# Antibody substitutions against a glycine cleavage H protein

The target is the probable glycine cleavage system H protein of Natronomonas pharaonis. Its binding site spans strands, loops and a helical stretch, mixing acidic side chains with hydrophobic patches.

Target sequence: MSFDVPADRRYLESHEWAQPDDDVVRVGITDFAQDELGDIVFVELPSVGDRIEHEAEFGVIESIKAVSDLYAPVSGEVVAVNDDLEDAPELVNDDPFGDGWLLEVEADGDDYESLLTADEYEAQIA

Starting antibody Fv: VH: QVQLVQSGAEVKKPGASVKVSCKASGYIYGNSKVNWVRQAPGQGLEWMGEIKSNLGKAYYDEKFQGRVTMTRDTSISTAYMELSRLRSDDTAVYYCARYDLSLLKRKVYWGQGTTVTVSS VL: DIQMTQSPSFLSASVGDRVTITCRASQSIKRRLAWYQQKPEKAPKRLIYKGKWMDSGVPSRFSGSGSGTEFTLTISSLQPEDFATYYCQQDVSGTSTFGQGTKLEIK

Computed backbone of the complex, before any changes:
């Protein structure tokens, strides 16, 4: 089975993605990561106004079989969180690159340039 | 398999410094953190601090702030812990522990421990 | 600045017994708690992480539970190799604290 790896965003080695959109960066986990975790039942996210740091923990994701920390692809202030995940955490499984997004960050550095391209990330999970 | 090998036992006098190394082998992984934990004879585990490998940022327990320095050399996969102004109550086994900072990798690896004896 | 208090400090039990060790945090750590086993002159080994999740290779007789400030490690049927010292650890980014330890000895 092949996994989707969209070319319009970049990736952290720990399987989080960052998608720039104007002045914010949207963050989620990859199709590969959601498949490895299994059915997502809970996501713990920071609050709007909190700061996250590149490659540091920002939240927790729990599936029926595993729990893991989430790592930030970019540094900055959290400006939005996906409130739909409170009632429908399975959106992360169903649409990891779309409706399954986690949070949006007003990035304050150039960390995005250091992230893996889609081709580099796809090679990592091959 | 990842293996952590620490530097050998040391005997020091009060007031001296010690630097313990922790080298990872068999591993070509990116981001991690290395914890340093000590254990005095007959006592429990005591967290000293950690260093995040990619960031190079270290965090120290307040008890050791000002006396401990944690560093790393990513080119040789080695973390270091240096403790200065040694006292007899710093006599302990010093462990390093490596944690993967990855959503899908959750393993912890421990070094064999390094005995540091501080006596006059 | 989180304190971790284990109870009991010492426990004597027989093979086959059900054993419970408790760890209390001075403030909520949500589920950010790990349990470690340490045998004499050996490095610690992690058993449980994030309150209840078992590391690979850990026997199913071990289980963890709890959240917030109170956590429990349970061994459902004690085996000879389980006599050791057990530690809880809270692990919040950039800080960590071990409990005082619980020494589990054969009766």
């Amino acid at each position: 089975m092949s996994f989707d790896v969209p070319a319009d965003r970049r990736y952290l080695e720990s399987h989080e993605w960052a998608q720039p959109d104007d002045d914010v960066v949207r963050v989620g986990i990859t199709d590969f990561a959601q498949d490895e975790l299994g059915d997502i039942v809970f996501v713990e996210l920071p609050s709007v106004g909190d700061r996250i740091e590149h490659e540091a923990e920002f939240g927790v994701i729990e599936s029926i079989k595993a729990v893991s920390d989430l790592y930030a692809p970019v540094s900055g202030e959290v400006v939005a969180v996906n409130d739909d995940l409170e009632d429908a955490p399975e959106l992360v499984n169903d649409d990891p690159f779309g409706d399954g997004w986690l949070l949006e960050v007003e990035a304050d550095g150039d960390d995005y340039e250091s992230l893996l391209t889609a081709d580099e990330y796809e090679a990592q999970i091959a | 398999q990842v293996q952590l090998v620490q530097s050998g036992a040391e005997v020091k006098k009060p007031g001296a410094s010690v630097k313990v190394s922790c080298k990872a082998s068999g591993y070509i992984y990116g981001n991690s953190k290395v914890n340093w934990v000590r254990q005095a004879p007959g006592q429990g585990l005591e967290w000293m601090g950690e260093i995040k490998s990619n960031l190079g940022k270290a965090y120290y327990d307040e008890k050791f702030q000002g006396r401990v320095t944690m560093t790393r050399d990513t080119s040789i996969s080695t973390a270091y812990m240096e403790l200065s102004r040694l006292r007899s109550d710093d006599t302990a086994v010093y462990y390093c522990a490596r944690y993967d900072l990855s959503l899908l990798k959750r393993k912890v690896y421990w070094g064999q421990g390094t005995t540091v004896t501080v006596s006059s | 600045d989180i304190q971790m208090t284990q109870s009991p400090s010492f426990l004597s039990a027989s093979v086959g017994d059900r054993v419970t060790i408790t760890c209390r945090a001075s403030q909520s750590i949500k589920r950010r708690l790990a349990w470690y086993q340490q045998k004499p002159e050996k490095a610690p080994k992690r058993l449980i992480y994030k309150g209840k999740w078992m590391d690979s290779g850990v026997p199913s007789r071990f289980s963890g539970s709890g959240s917030g400030t109170e956590f429990t490690l349970t061994i459902s049927s004690l085996q000879p190799e389980d006599f050791a010292t057990y530690y809880c650890q809270q692990d919040v980014s950039g800080t960590s604290t071990f409990g005082q330890g619980t020494k589990l000895e054969i009766k």

The prefixes H: and L: mark the binder's heavy and light chains, and unprefixed residues belong to the target. Numbering is sequential along each chain. Every structure and effect on binding described here is computed rather than measured.

## H:K57H + L:K50L + L:W53Y + L:S93K

Problem: The starting design is the current lead. H:K57 forms a salt bridge with E53, L:K50 contacts V67 and D69, L:W53 covers E62, K65, A66 and V67, and L:S93 hydrogen-bonds to E57. Should these four substitutions be avoided as a set?

Solution: Yes, predicted binding drops sharply, and the candidate has no reliable placement on the target. Removing salt bridges while shrinking an aromatic ring may be responsible, but no substitution can be singled out.

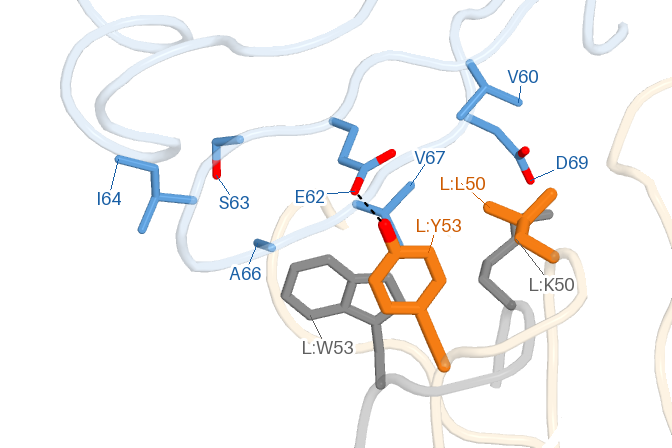
L:W53Y and L:K50L near E62, V67 and D69, with old side chains gray, new ones orange and target residues blue. The close-ups each come from a single predicted structure, whose polar contacts are dashed; a bond that most other predictions lack is treated as absent in the text.

## H:S102N

Problem: H:S102, in CDR-H3, only grazes S14, H15 and Y71. Is asparagine likely to make the binder stickier?

Solution: Yes, it is predicted to be stickier, and this becomes the current lead. H:N102 rests against S14, and neighbouring H:L103 gains contact with E16. The longer side chain probably fills space that serine leaves open.

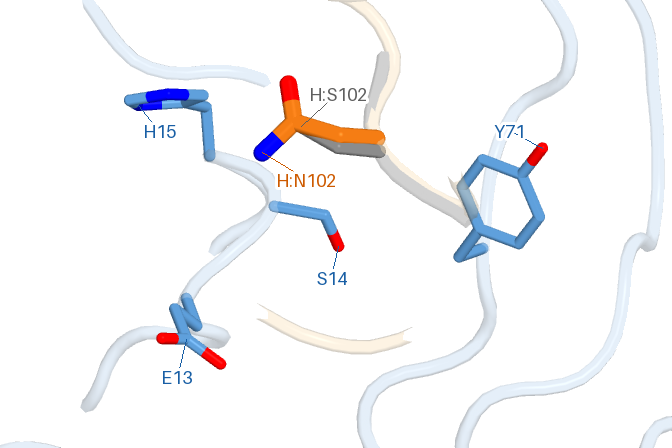
H:S102N beside E13, S14, H15 and Y71.

## H:K33N + H:L55H + H:K57R + H:L104H

Problem: H:K33 pairs with E57 and H:K57 with E53, while H:L55 brushes H54 and E55. H:L104 nestles among H15, F32, E36 and L37. Does this candidate bind more tightly than the current lead?

Solution: No, modelled binding is far weaker, and the arrangement of the complex is uncertain. A polar ring in the leucine's largely hydrophobic pocket is one suspect, and the lost charge at H:33 is another.

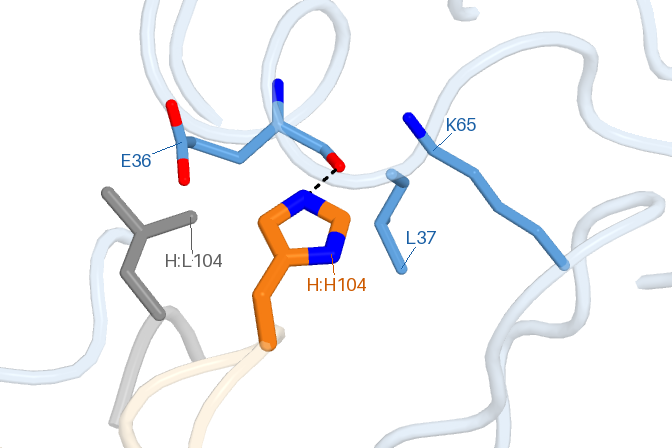
H:L104H with E36, L37 and K65, the old binder overlaid on the new pose.

## H:G30H + H:N54Y + H:N102L + H:L104H

Problem: The H:G30 backbone hydrogen-bonds to E13, H:N54 skims E13 and E55, H:N102 meets S14, and H:L104 fills the pocket by F32. How does replacing all four affect recognition?

Solution: Predicted recognition suffers badly, with no dependable pose. H:L104H recurs from the previous candidate, which raises suspicion without isolating its effect.

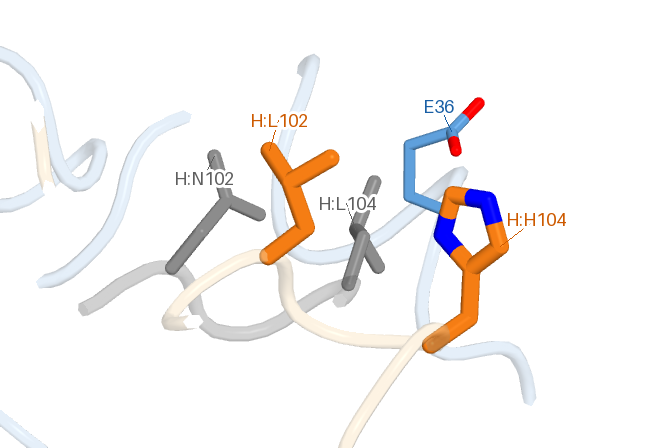
H:L104H and H:N102L with E36, the old binder overlaid on the new pose.

## H:G30Y + H:L55N + H:Y59K + L:S93R

Problem: H:G30, H:Y59 and L:S93 hydrogen-bond to E13, E53 and E57 respectively, and H:L55 lightly touches H54 and E55. Would this be a stronger or a weaker candidate?

Solution: Weaker, the prediction suggests. H:Y30 leans on E13 and L:R93 bonds to the backbone of R51 and E57, but H:N55 only grazes E55 and H:K59 finds no lasting partner. Salt bridges from H:K33 to E57 and L:R32 to D69 disappear, perhaps outweighing the gains.

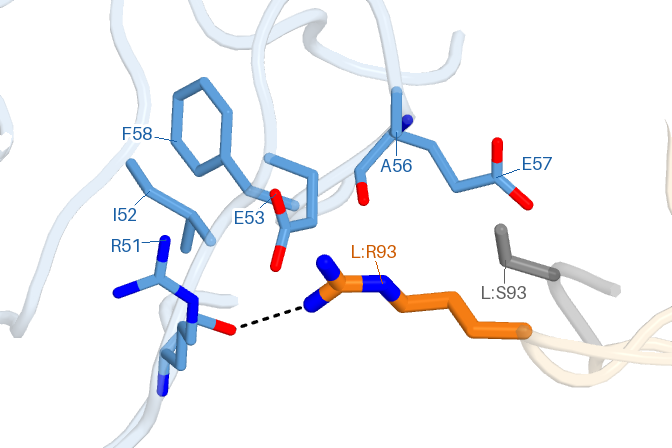
L:S93R near R51, E53 and E57.

## L:K30H

Problem: L:K30, in CDR-L1, lies against E44 and forms a salt bridge with it. Should histidine be avoided here?

Solution: Not necessarily; it is predicted to be about neutral, and the current lead stays. Histidine hardly reaches E44, while H:N31 gains contact with E55 and H:L55 with H54. The salt bridge seems dispensable, or else compensated.

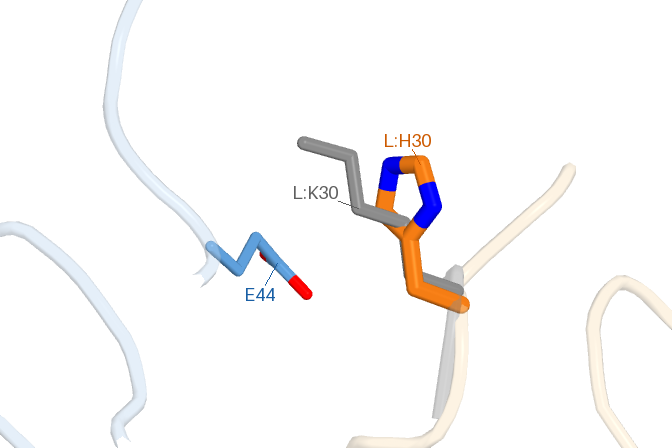
L:K30H beside E44.

## H:N31R

Problem: H:N31, in CDR-H1, makes only glancing contact with E13 and E55. Is arginine likely to make the binder stickier?

Solution: No, it is expected to be less sticky. Arginine forms salt bridges with both glutamates, but H:R106 loses its hydrogen bond to S68, L:R32 its bridge to D69, and L:W53 its contact with K65. Accommodating the long side chain may shift the rest of the interface.

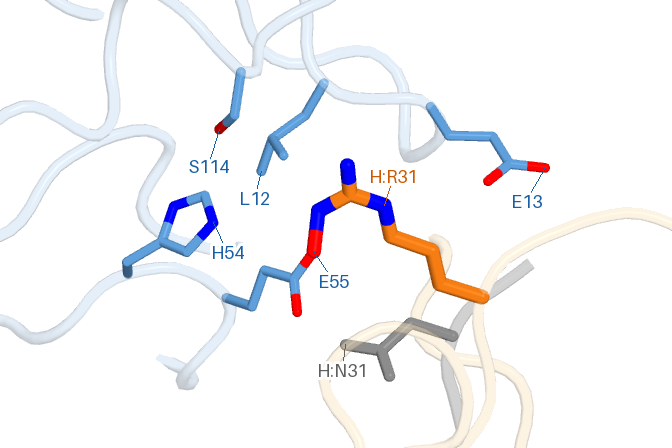
H:N31R near E13, H54 and E55.

## L:W53L

Problem: L:W53, in CDR-L2, lies across E62, K65, A66 and V67. Does the leucine variant bind more tightly than the current lead?

Solution: No, computed binding is much weaker, and no trustworthy pose emerges. Leucine is hydrophobic too, but probably cannot cover this stretch as tryptophan's broad, flat ring does.

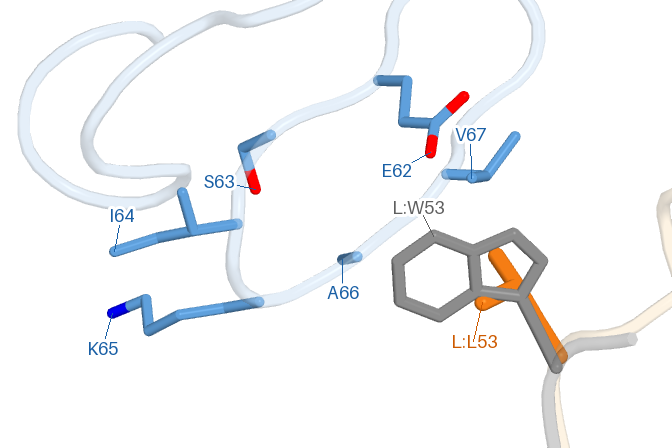
L:W53L with E62, K65, A66 and V67.

## L:W53I

Problem: Isoleucine now replaces the same tryptophan over E62 and K65 to V67. What does that do to recognition?

Solution: Modelled recognition suffers greatly, again without a convincing placement. Both aliphatic replacements fare alike, suggesting that this position needs size and aromatic shape as well as hydrophobicity.

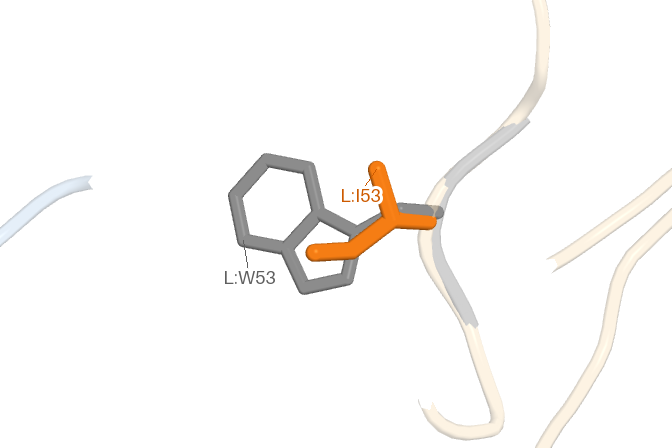
L:W53I, with the old binder overlaid on the new pose.

## H:G30H + H:N54K + H:R106W + L:R31K

Problem: H:G30 bonds to E13, H:N54 skims E13 and E55, and H:R106 hydrogen-bonds to S68. L:R31 touches F42 and pairs with E62. Would this combination be stronger or weaker?

Solution: Weaker, by prediction. H:K54 gains a salt bridge with E55 and H:W106 rests on A66, but H:H30 scarcely meets E13 and L:K31 has no stable contact. The lost polar interactions may contribute, as may L:W53 slipping off K65 and A66.

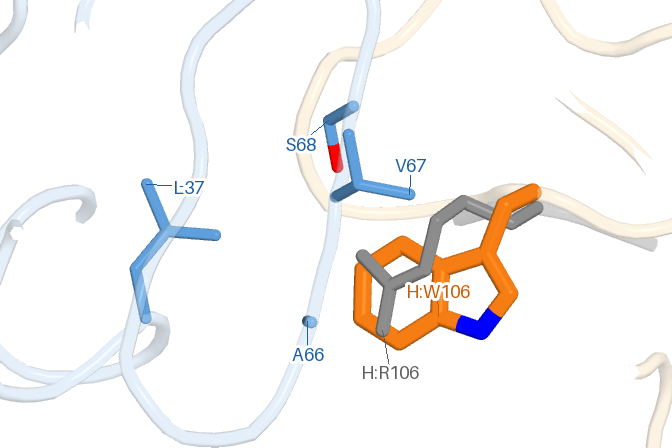
H:R106W near L37, A66, V67 and S68.

## H:L104D

Problem: H:L104, in CDR-H3, sits among H15, F32, E36 and L37. Should aspartate be avoided here?

Solution: Yes, predicted binding falls steeply, and the binder cannot be placed with confidence. Burying a carboxylate against F32 and L37 is probably costly, and E36 may repel it.

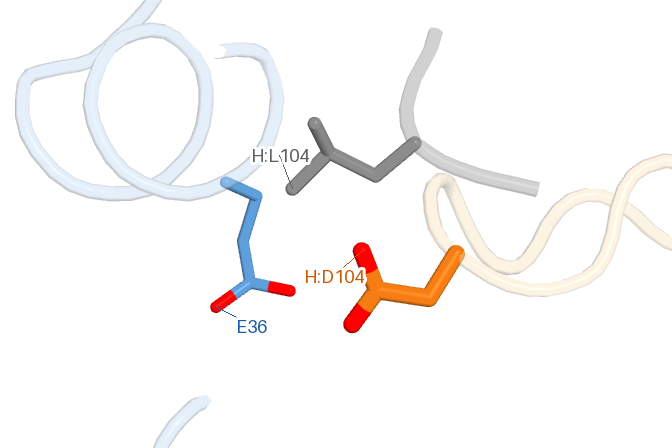
H:L104D with E36, the old binder overlaid on the new pose.

## H:G30T

Problem: H:G30, in CDR-H1, hydrogen-bonds to E13 through its backbone. Is threonine likely to make the binder stickier?

Solution: Yes, slightly stickier in the prediction, so it joins H:S102N in the current lead. Threonine only brushes E13, and L:R32 loses its bridge to D69, so the contacts do not explain the gain.

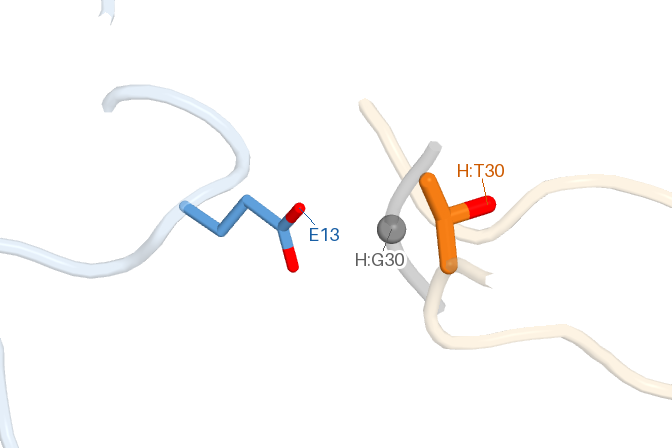
H:G30T beside E13.

## H:N102D

Problem: H:N102 rests against S14. Does the aspartate variant bind more tightly than the current lead?

Solution: No, predicted binding is slightly weaker. Aspartate keeps the S14 contact and CDR-H1 gains contacts with E13, but H:N31 loses its bond to E55, and H:K33 and H:K52 their bridges to E57. With shape nearly unchanged, the likely cause is negative charge facing an acidic surface.

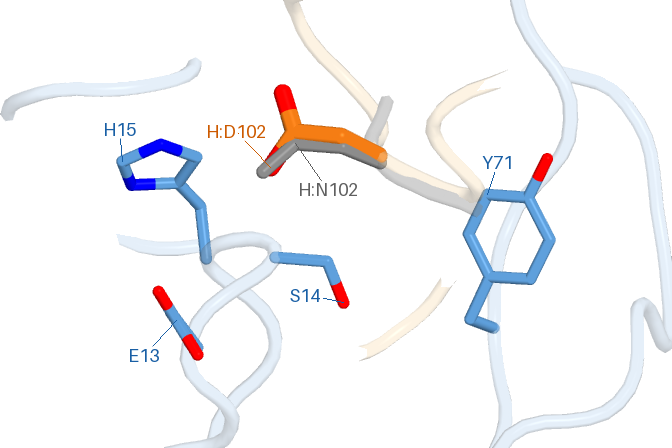
H:N102D near E13, S14, H15 and Y71.

## H:N31H + H:L55T + H:L103I + L:S93V

Problem: H:N31 now hydrogen-bonds to E55. H:L103 contacts H15, E16, I29 and L37, with its backbone bonded to S68. H:L55 grazes H54 and E55, as L:S93 does E57. How do these substitutions affect recognition?

Solution: Computed recognition suffers severely. H:H31 bonds to E13 and E55, and H:I103 stays in its pocket, but H:T55 and L:V93 make no sustained contact, and H:R106 no longer lies against S68. These modest changes do not readily explain so large a drop.

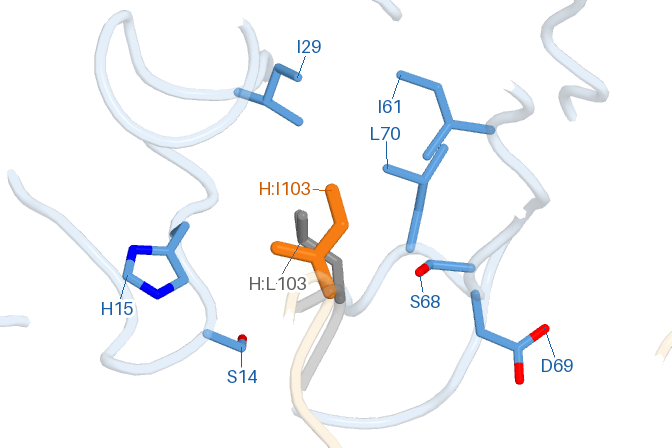
H:L103I among H15, I29, I61 and S68.

## H:L103I

Problem: Here isoleucine alone replaces the CDR-H3 leucine against H15, E16, I29 and L37. Would this be a stronger or a weaker candidate?

Solution: Neither; predicted binding is about equivalent, and the current lead stays. Isoleucine keeps those neighbours and the backbone bond to S68. The pocket appears to accept either isomer, so this substitution by itself does not account for the previous result.

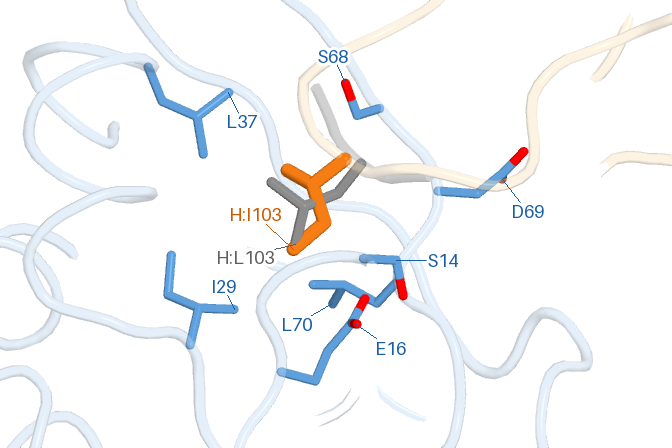
H:L103I among E16, I29, L37 and S68.

## H:N31H

Problem: H:N31 lies against E55 and hydrogen-bonds to it. Should histidine on its own be avoided?

Solution: Yes, modelled binding drops. Histidine bonds to both E13 and E55, yet H:R106 lets go of S68 and L:R32 loses its bridge to E44. As with arginine, a larger residue here seems to gain local contacts at the expense of distant ones.

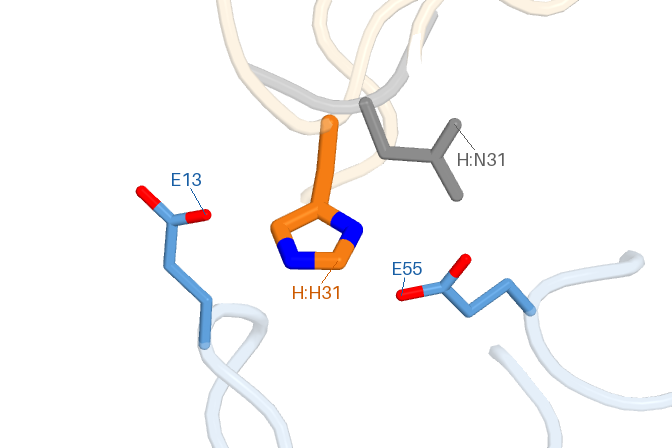
H:N31H beside E13 and E55.

## L:K52G

Problem: L:K52, in CDR-L2, only just reaches E62 in the current lead. Is glycine likely to make the binder stickier?

Solution: No, it is predicted to be slightly less sticky. Glycine has no consistent target contact. Elsewhere H:N31 loses its bond to E55 and H:K52 its bridge to E57, though CDR-H1 gains contacts with E13. Lysine may offer loose electrostatic attraction, or glycine may make the loop too flexible.

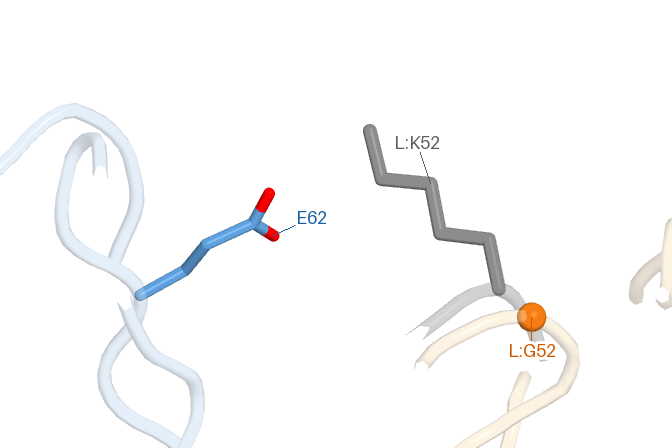
L:K52G with E62.

## H:L101I + H:L103I + L:R31I + L:V92S

Problem: H:L101 rests on Y71, and H:L103 on H15, E16, I29 and L37. L:R31 touches F42, while L:V92 has no regular partner on the target. Does this candidate bind more tightly than the current lead?

Solution: Yes, it is predicted to bind more tightly, and all four substitutions are kept. H:I101 retains Y71. H:I103 contacts H15, I29, L70 and Y71, with backbone bonds to both S14 and S68. L:I31 skims V60, and L:S92 remains unengaged. A better seated CDR-H3 is a plausible reason, but H:L103I alone is about neutral, so the credit stays with the combination.

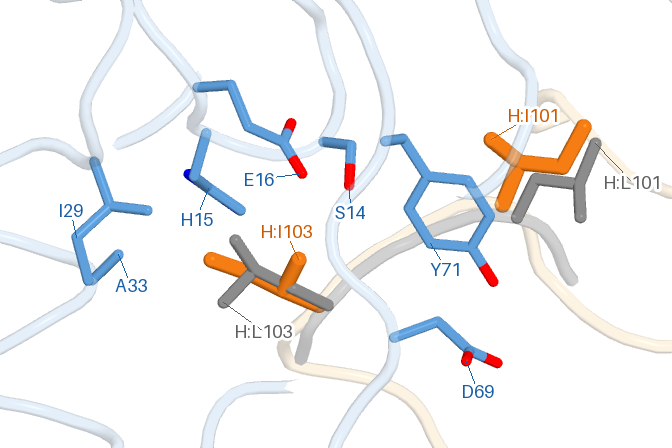
H:L103I and H:L101I near S14, H15, I29 and Y71.

## The resulting design

The best design overall carries H:G30T + H:L101I + H:S102N + H:L103I + L:R31I + L:V92S. It is predicted to bind far better than the starting antibody, with a confidently modelled interface.

Final sequence: VH: QVQLVQSGAEVKKPGASVKVSCKASGYIYTNSKVNWVRQAPGQGLEWMGEIKSNLGKAYYDEKFQGRVTMTRDTSISTAYMELSRLRSDDTAVYYCARYDINILKRKVYWGQGTTVTVSS VL: DIQMTQSPSFLSASVGDRVTITCRASQSIKIRLAWYQQKPEKAPKRLIYKGKWMDSGVPSRFSGSGSGTEFTLTISSLQPEDFATYYCQQDSSGTSTFGQGTKLEIK

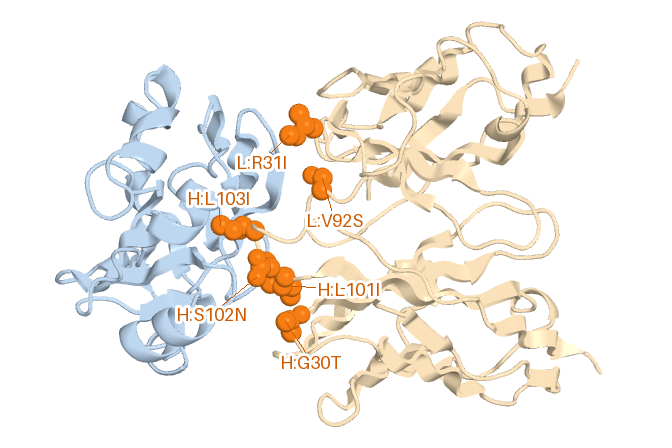
The whole final complex, with the target pale blue, the binder pale orange and side chains that differ from the start as orange spheres.

## What this target wants from a binder

The predictions favor a hydrophobic CDR-H3, with leucine or isoleucine at H:101 against Y71 and at H:103 against H15 and I29, and leucine at H:104 against F32 and L37. At H:102, neutral asparagine does better than serine and slightly better than aspartate. The light chain appears to supply a second anchor in L:W53, with L:Y49 and L:K50 also meeting V67.

Around these anchors, basic residues meet the acidic surface: H:K33 pairs with E57, L:R32 with E44, L:K50 with D69 and L:K52 with E62. H:R106 hydrogen-bonds to S68, a contact that several lower-ranked candidates lose. In CDR-H1, compact polar residues are favored, with asparagine at H:31 and, by a small margin, threonine at H:30.

The predictions argue most strongly against aspartate at H:104 and leucine or isoleucine at L:53. They also disfavor arginine or histidine at H:31 and, mildly, glycine at L:52. Extra salt bridges do not ensure better predicted binding, even on this acidic target, so each new contact has to be weighed against what the rest of the interface loses.